Tuning a minibinder against a Roadblock/LC7 protein

A lone arginine supplies the only positive side chain in a largely nonpolar site on our target, a Roadblock/LC7 domain-containing protein from Roseobacteraceae. Facing it is an 85-residue minibinder. Nothing here is measured in a laboratory: structures and binding outcomes alike are computed.

Target sequence: MTHDDLSRFRAGIGTCELLTLVDLSTGTVLMSDSDVHFGQERLDHLCDLARSVFTGDLAATGTAILAGPTGSRVFVQSPDDATEVLCGLFGPAADLGAACAAGAALFHRDRVA

Starting binder: SNKEVLIAFKKPKKPDEKKKETIRLKFTLKDGTVINVTLTFPIAKDAPKPKDKDVDITLDPDDPSKKVKVDVGGTTLTIPAHLIN

The predicted pose of the binder on its target:
Amino acid sequence: MTHDDLSRFRAGIGTCELLTLVDLSTGTVLMSDSDVHFGQERLDHLCDLARSVFTGDLAATGTAILAGPTGSRVFVQSPDDATEVLCGLFGPAADLGAACAAGAALFHRDRVA
Amino acid sequence: SNKEVLIAFKKPKKPDEKKKETIRLKFTLKDGTVINVTLTFPIAKDAPKPKDKDVDITLDPDDPSKKVKVDVGGTTLTIPAHLIN
């Protein structure tokens, strides 16, 4: 997965305000793409949310959507490394199912020749 | 007061890249909050086309024993009863 992959994702899904790959084990951002600068506090909060959605009853799902009236967050866990999570921030009216599928495809491309 | 719906996704084992469905979910919470979600996803190769593309779901966050499942073309959506604030 490269930064160009993130950029192409966001071009194809125009309501994506931020796409970031995080490492849950260290709490760090591995890479990100956005038009507007996101401060470290916002990125840290997103990483904390990614940890919380994949715990308890939801630990085995691998893909989660946190949908609200003003916008949504999408979390796609790597199938090969549960500590790697792709996090997307979307405005209202985004097609979140398409976002999840596109996000999963970014992990899958490196595995299939 | 601030309410968000958590949706867990399970795609079909053998999705057909050319068979996609768009559904609209309307969540109505006990306090009257409405959350609208649009989903487009691939469906299973042998799945029939769903007739209903608009799904209304009423959630009660005070009853954590009731999970809601929606199956559309082999894709299963699971919505836990509790909400993340």

The binder's first strand pairs with a target strand, with Val5, Ile7 and Phe9 making backbone hydrogen bonds to target Ala67, Ile65 and Thr63. Binder Glu4 forms a salt bridge with that arginine, Arg73. The binder's third strand runs past target Pro69 and along target Asp95 to Ala98. Each round alters the best design so far.

Problem: Might the V5N variant be expected to bind the target more poorly?

Solution: Yes, far poorer binding is expected. Binder Val5 pairs with the backbone of target Ala67, but with asparagine the binder cannot be placed reliably. Asparagine suits strands less well than valine, which may unsettle the pairing. Valine stays.

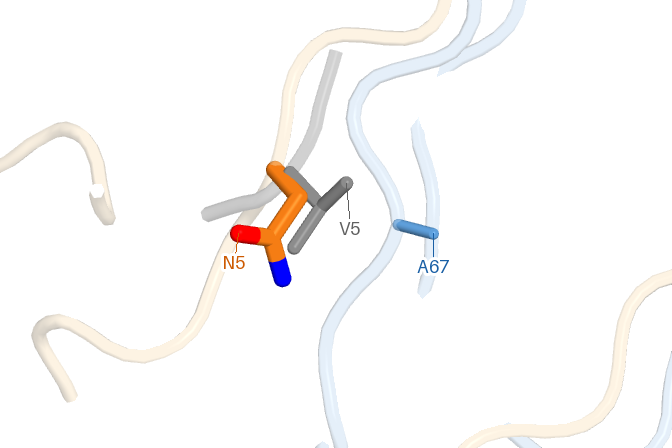
V5N beside target Ala67, with the old side chain gray, the new one orange and the target blue. Only one of the repeated predictions is pictured each time, with dashes for its possible hydrogen bonds; only those that persist from model to model count as bonds in the text.

Problem: Tell me plainly whether T40S is predicted to help or harm binding.

Solution: It helps in the model, and is carried forward. Binder Thr40 hydrogen-bonds to target Asp95 and Ala98, whereas serine, which keeps the hydroxyl but lacks the methyl, only grazes those residues and Gly97. These contacts do not explain the gain.

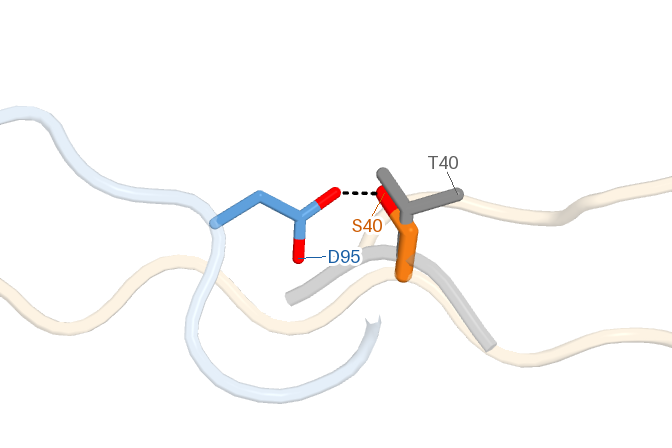
T40S beside target Asp95.

Problem: Could you tell me whether V5F with I7F improves the predicted affinity?

Solution: No, predicted affinity drops sharply, and both are discarded. The backbone bonds to target Ala67 and Ile65 survive, and binder Phe7 adds packing against both residues. Two large rings on one face of the strand may crowd each other, though neither change is tested alone.

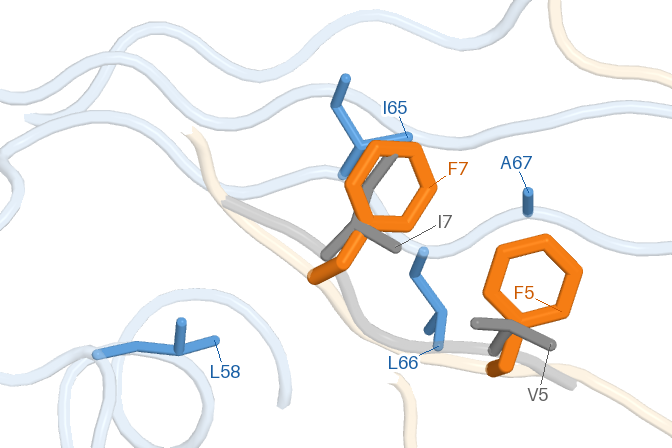
V5F and I7F with target Leu58, Ile65, Leu66 and Ala67.

Problem: Does I7V with N36M improve modelled binding, or is the pair a liability?

Solution: It is a predicted liability, so neither is kept. Binder Val7 retains the backbone bond to target Ile65, and binder position 36 has no lasting target contact before or after. The contacts leave the cause open.

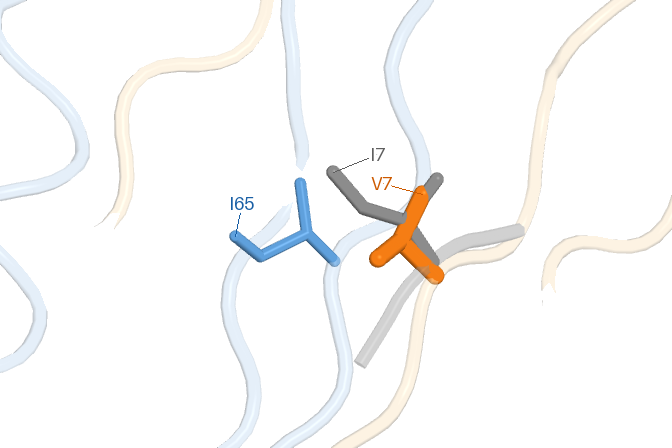
I7V beside target Ile65.

Problem: How do L6V and H82V affect the computed favorability of binding?

Solution: It goes down in the model, and both are dropped. Binder Leu6 rests against target Val53, Leu58 and Leu66, while the shorter valine misses Val53. Binder position 82 makes no stable contact either way, so lost reach into this hydrophobic patch is a plausible, unproven cause.

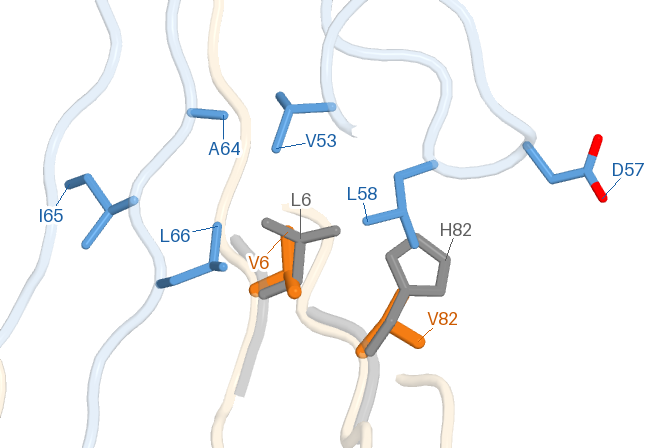
L6V and H82V with target residues including Val53, Leu58 and Leu66.

Problem: The claim is that A8V should bind better than the best design so far. Agree or disagree?

Solution: Disagree; it should bind worse. Binder Ala8 touches target Leu58 and Thr61, but valine keeps only Thr61, and binder Leu6 loses target Val53. The branched side chain may nudge the strand out of place. Alanine stays.

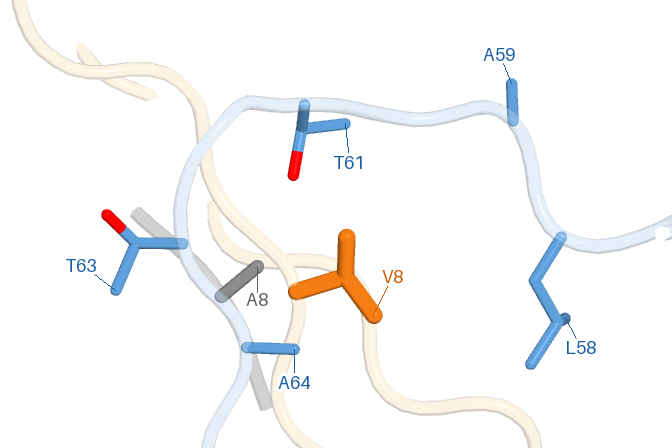
A8V with target Leu58, Thr61 and Ala64.

Problem: Might K67R be expected to weaken binding?

Solution: Yes, poorer binding is expected, and lysine stays. Binder Lys67 only brushes target Asp57, while arginine presses against it and forms a salt bridge. That looks attractive and does not account for the loss, although burying charges does carry a cost in displaced water.

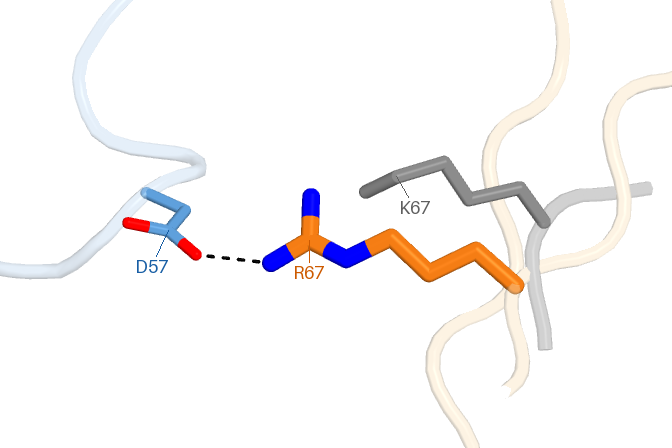
K67R beside target Asp57, with the old binder laid onto the new pose.

Problem: Put plainly, should A44P with P50V help or harm binding?

Solution: Neither, really; predicted binding is about the same, and the pair is not adopted. Both positions lie in binder loops without lasting target contact before or after, so adding one proline and removing another probably matters little to the interface.

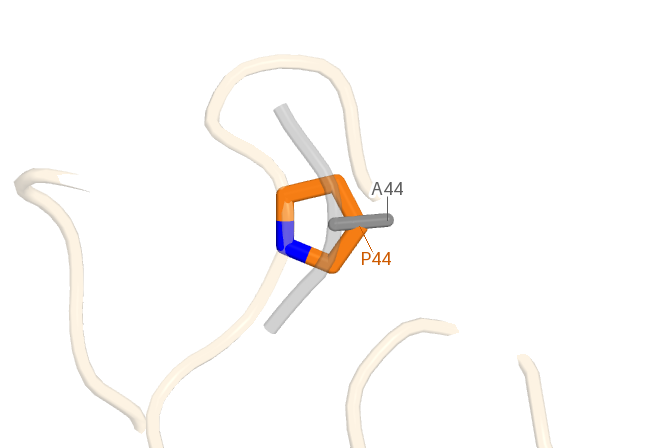
A44P, with no target residue near enough to draw.

Problem: Would you tell me whether K11L with H82K improves the computed affinity?

Solution: Yes, computed affinity improves, and both are carried forward. In a binder loop, Lys11 skims target Thr61 and Thr63, whereas leucine settles against target Cys100. Binder Ser40 also gains a backbone bond to target Ala98, while binder position 82 still has no steady partner. Matching leucine to a nonpolar helix surface is an appealing explanation, but the credit belongs to the pair.

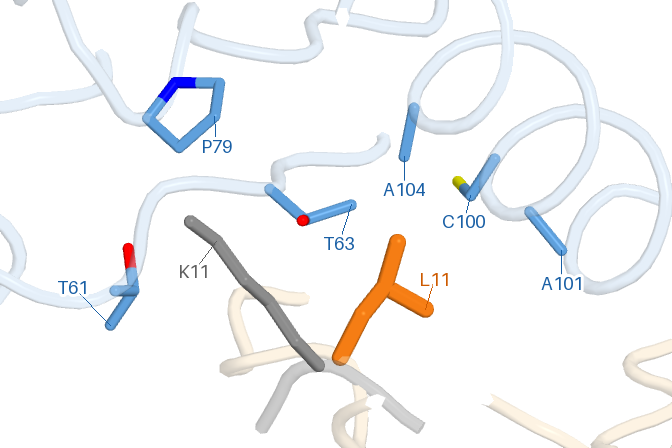
K11L with target Thr61, Thr63, Cys100, Ala101 and Ala104.

Problem: Is K3N predicted to improve binding, or to be a liability?

Solution: It improves predicted binding and is kept. In another binder loop, Lys3 lightly touches target Ala67, Gly68 and Pro69; asparagine brushes only the last two. Next door, binder Glu4 gains packing against target Leu66, so the shorter, neutral residue may let the start of the strand sit better.

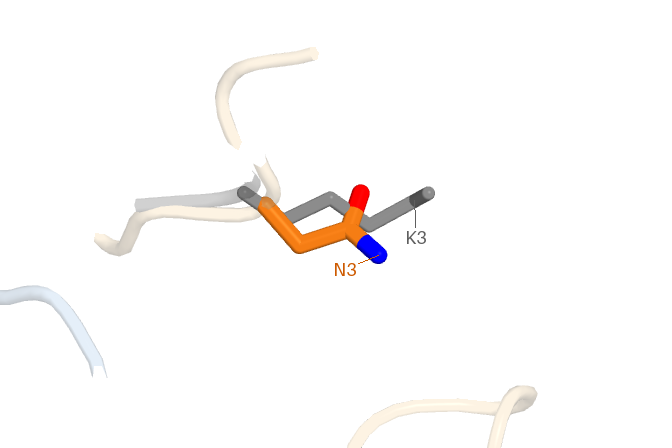
K3N, with no target residue near enough to draw.

Problem: How does A8V affect the computed favorability of binding in this updated design?

Solution: The prediction goes down again, and alanine stays. Binder Ala8 now nestles among target Leu58, Thr61 and Ala64, all of which valine trades for Ala60. Binder Glu4, Ile7 and Pro80 also lose packing against target Ala67, Ile65 and Leu58, respectively. Both attempts suggest there is little room here.

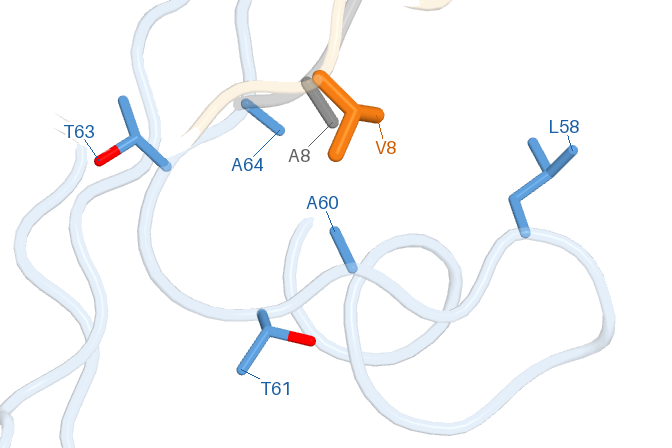
A8V with target Leu58, Ala60, Thr61 and Ala64.

Problem: The claim is that L6E with F9L should outperform the best design so far. Agree or disagree?

Solution: Disagree; it should bind far worse, and is discarded. Binder Glu6 loses target Val53 and puts a charge beside target Leu58 and Leu66. Binder Leu9 keeps the contacts of phenylalanine and adds target Cys100, but binder Ile7, Ala8 and Lys10 all lose packing. Charge in a greasy patch is a likely cost, though either change could contribute.

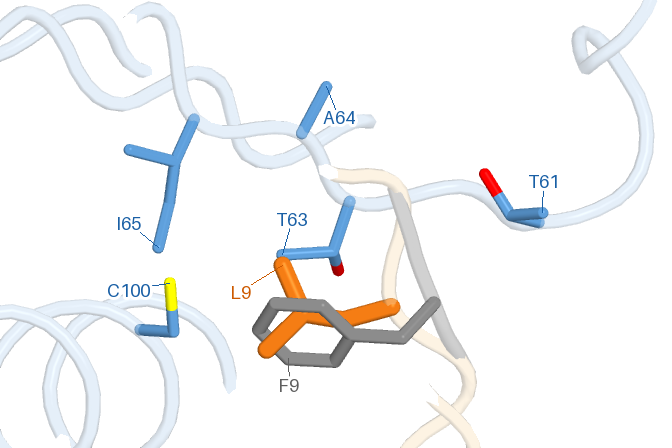
F9L with target Thr63, Ile65 and Cys100.

Problem: Might the variant with I35L and V37A be expected to bind more poorly?

Solution: Yes, much poorer binding is expected, so neither is kept. On the third strand, binder Ile35 covers target Ala67, Gly68 and Pro69, and leucine misses Ala67. Binder Ala37 gives up valine's faint touch on target Ala67 and Leu96, and binder Thr38 loses packing against target Asp95. Removing two strand-favoring, beta-branched residues may loosen this edge.

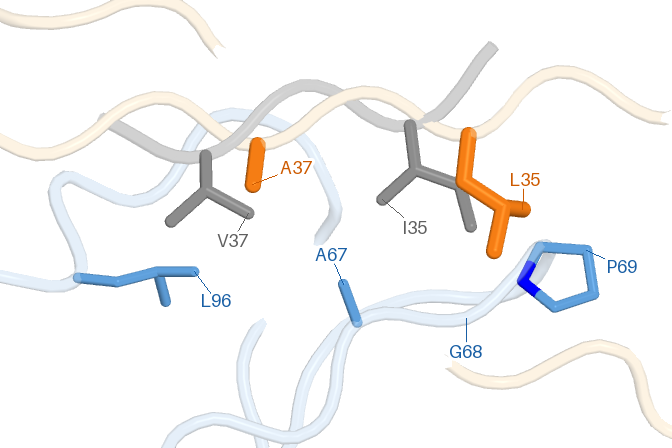
I35L and V37A with target Ala67, Gly68, Pro69 and Leu96.

Problem: Tell me plainly whether S40N should help or harm binding.

Solution: It harms predicted binding, and serine stays. By now binder Ser40 hydrogen-bonds to target Asp95 and Ala98. Asparagine still bonds to Asp95 and lies against it, but the backbone bonds to both residues disappear. Binder Leu11 and Thr38 also lose packing, against target Ala101 and Asp95. The longer side chain may hold the backbone away.

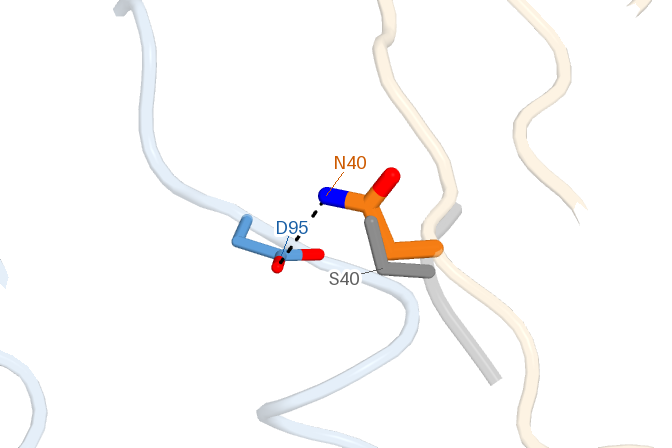
S40N beside target Asp95.

Problem: I'd be obliged to know whether L39A improves the predicted affinity.

Solution: No, predicted affinity falls steeply, and leucine stays. Binder Leu39 lies against target Leu96 and Gly97, while alanine hardly reaches Gly97. Binder Leu6, Ile7 and Ala8 lose packing too, suggesting that this leucine helps seat both strands. New contacts, including a salt bridge from binder Lys67 to target Asp57, do not compensate.

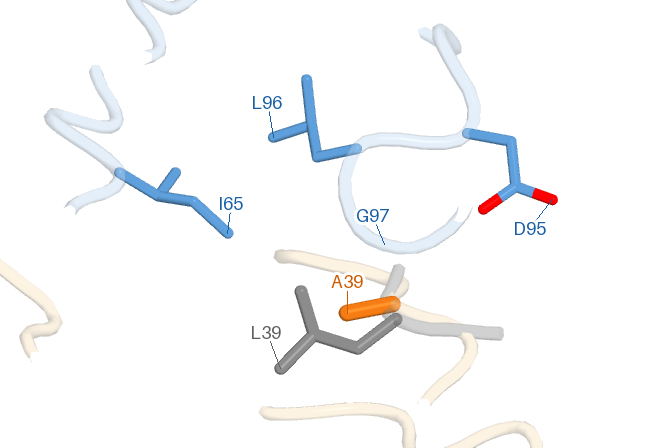
L39A with target Ile65, Asp95, Leu96 and Gly97.

Problem: Does I84V improve modelled binding, or is it a liability?

Solution: Neither; it is predicted to be about neutral, and is not adopted. From the binder's sixth strand, both side chains reach target Leu66, so the extra carbon of isoleucine appears dispensable.

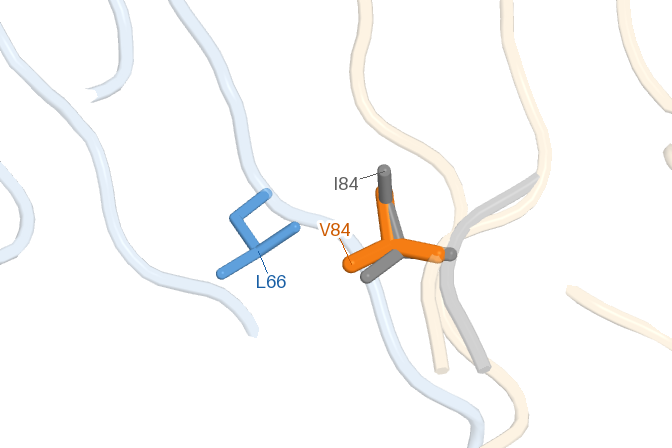
I84V beside target Leu66.

Problem: How is the computed favorability of binding affected by F9M with L11A?

Solution: It falls a long way in the model, and both are dropped. Binder Met9 keeps its hold on target Thr63 but swaps Ile65 for Cys100. Binder Ala11 loses leucine's contacts with target Cys100 and Ala101, and binder Ile7, Ala8 and Thr38 lose packing. Thinner hydrophobic cover probably outweighs the salt bridge that again appears between binder Lys67 and target Asp57.

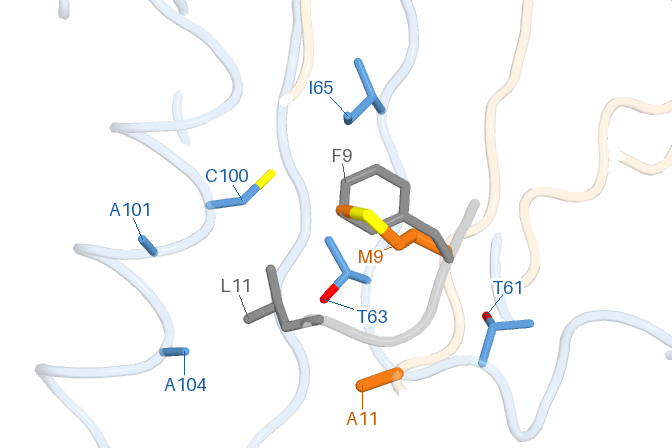
F9M and L11A with target Thr63, Ile65, Cys100 and Ala101.

Problem: The claim is that F9I should bind better than the best design so far. Agree or disagree?

Solution: Disagree; it should bind far worse, and phenylalanine stays. Binder Ile9 still contacts target Thr63 and Ile65, and binder Lys67 gains its salt bridge. Yet binder Glu4, Ile7 and Ala8 lose packing against target Leu66, Ile65 and Ala64, respectively. The flat aromatic ring may set the fit of the whole strand.

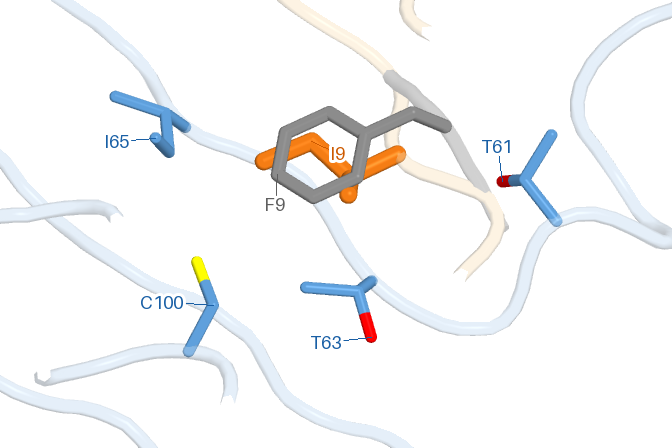
F9I with target Thr61, Thr63, Ile65 and Cys100.

The best design overall carries K3N, K11L, T40S and H82K. It is predicted to bind far better than the start, with a confidently modelled interface.

Final binder: SNNEVLIAFKLPKKPDEKKKETIRLKFTLKDGTVINVTLSFPIAKDAPKPKDKDVDITLDPDDPSKKVKVDVGGTTLTIPAKLIN

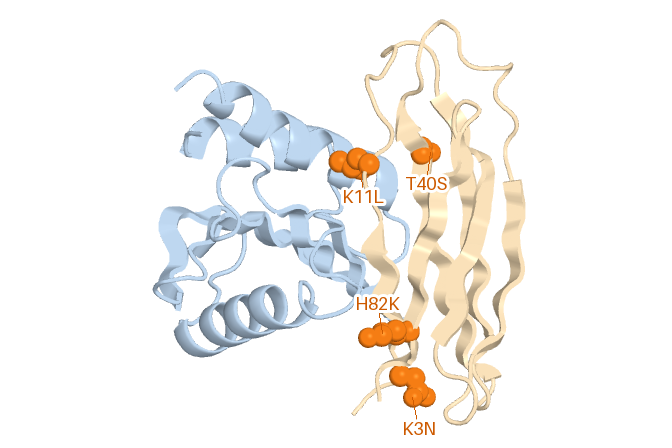
The final complex, with the target pale blue, the binder pale orange and side chains that differ from the start as orange spheres.

The predictions favor a binder whose first strand pairs with target Thr63 to Ala67 and whose third strand follows target Asp95 to Ala98. On the binder's first strand, that means acidic Glu4 facing target Arg73, beta-branched Val5 and Ile7, a leucine at 6 long enough to reach target Val53, small Ala8 and aromatic Phe9. On its third, they favor hydrophobic Ile35, Val37 and Leu39, followed by a small serine at 40. In the binder's loops they prefer Asn3 and nonpolar Leu11, the latter introduced only alongside Lys82, while position 84 on the sixth strand accepts isoleucine or valine.

The predictions argue against asparagine at binder position 5 or 40, extra bulk at 8, losing the ring at 9 and trimming 39. Paired changes also caution against charge at 6 and rings at both 5 and 7. An added salt bridge to target Asp57 never accompanies a predicted gain; the models prefer close nonpolar packing around well-paired strands.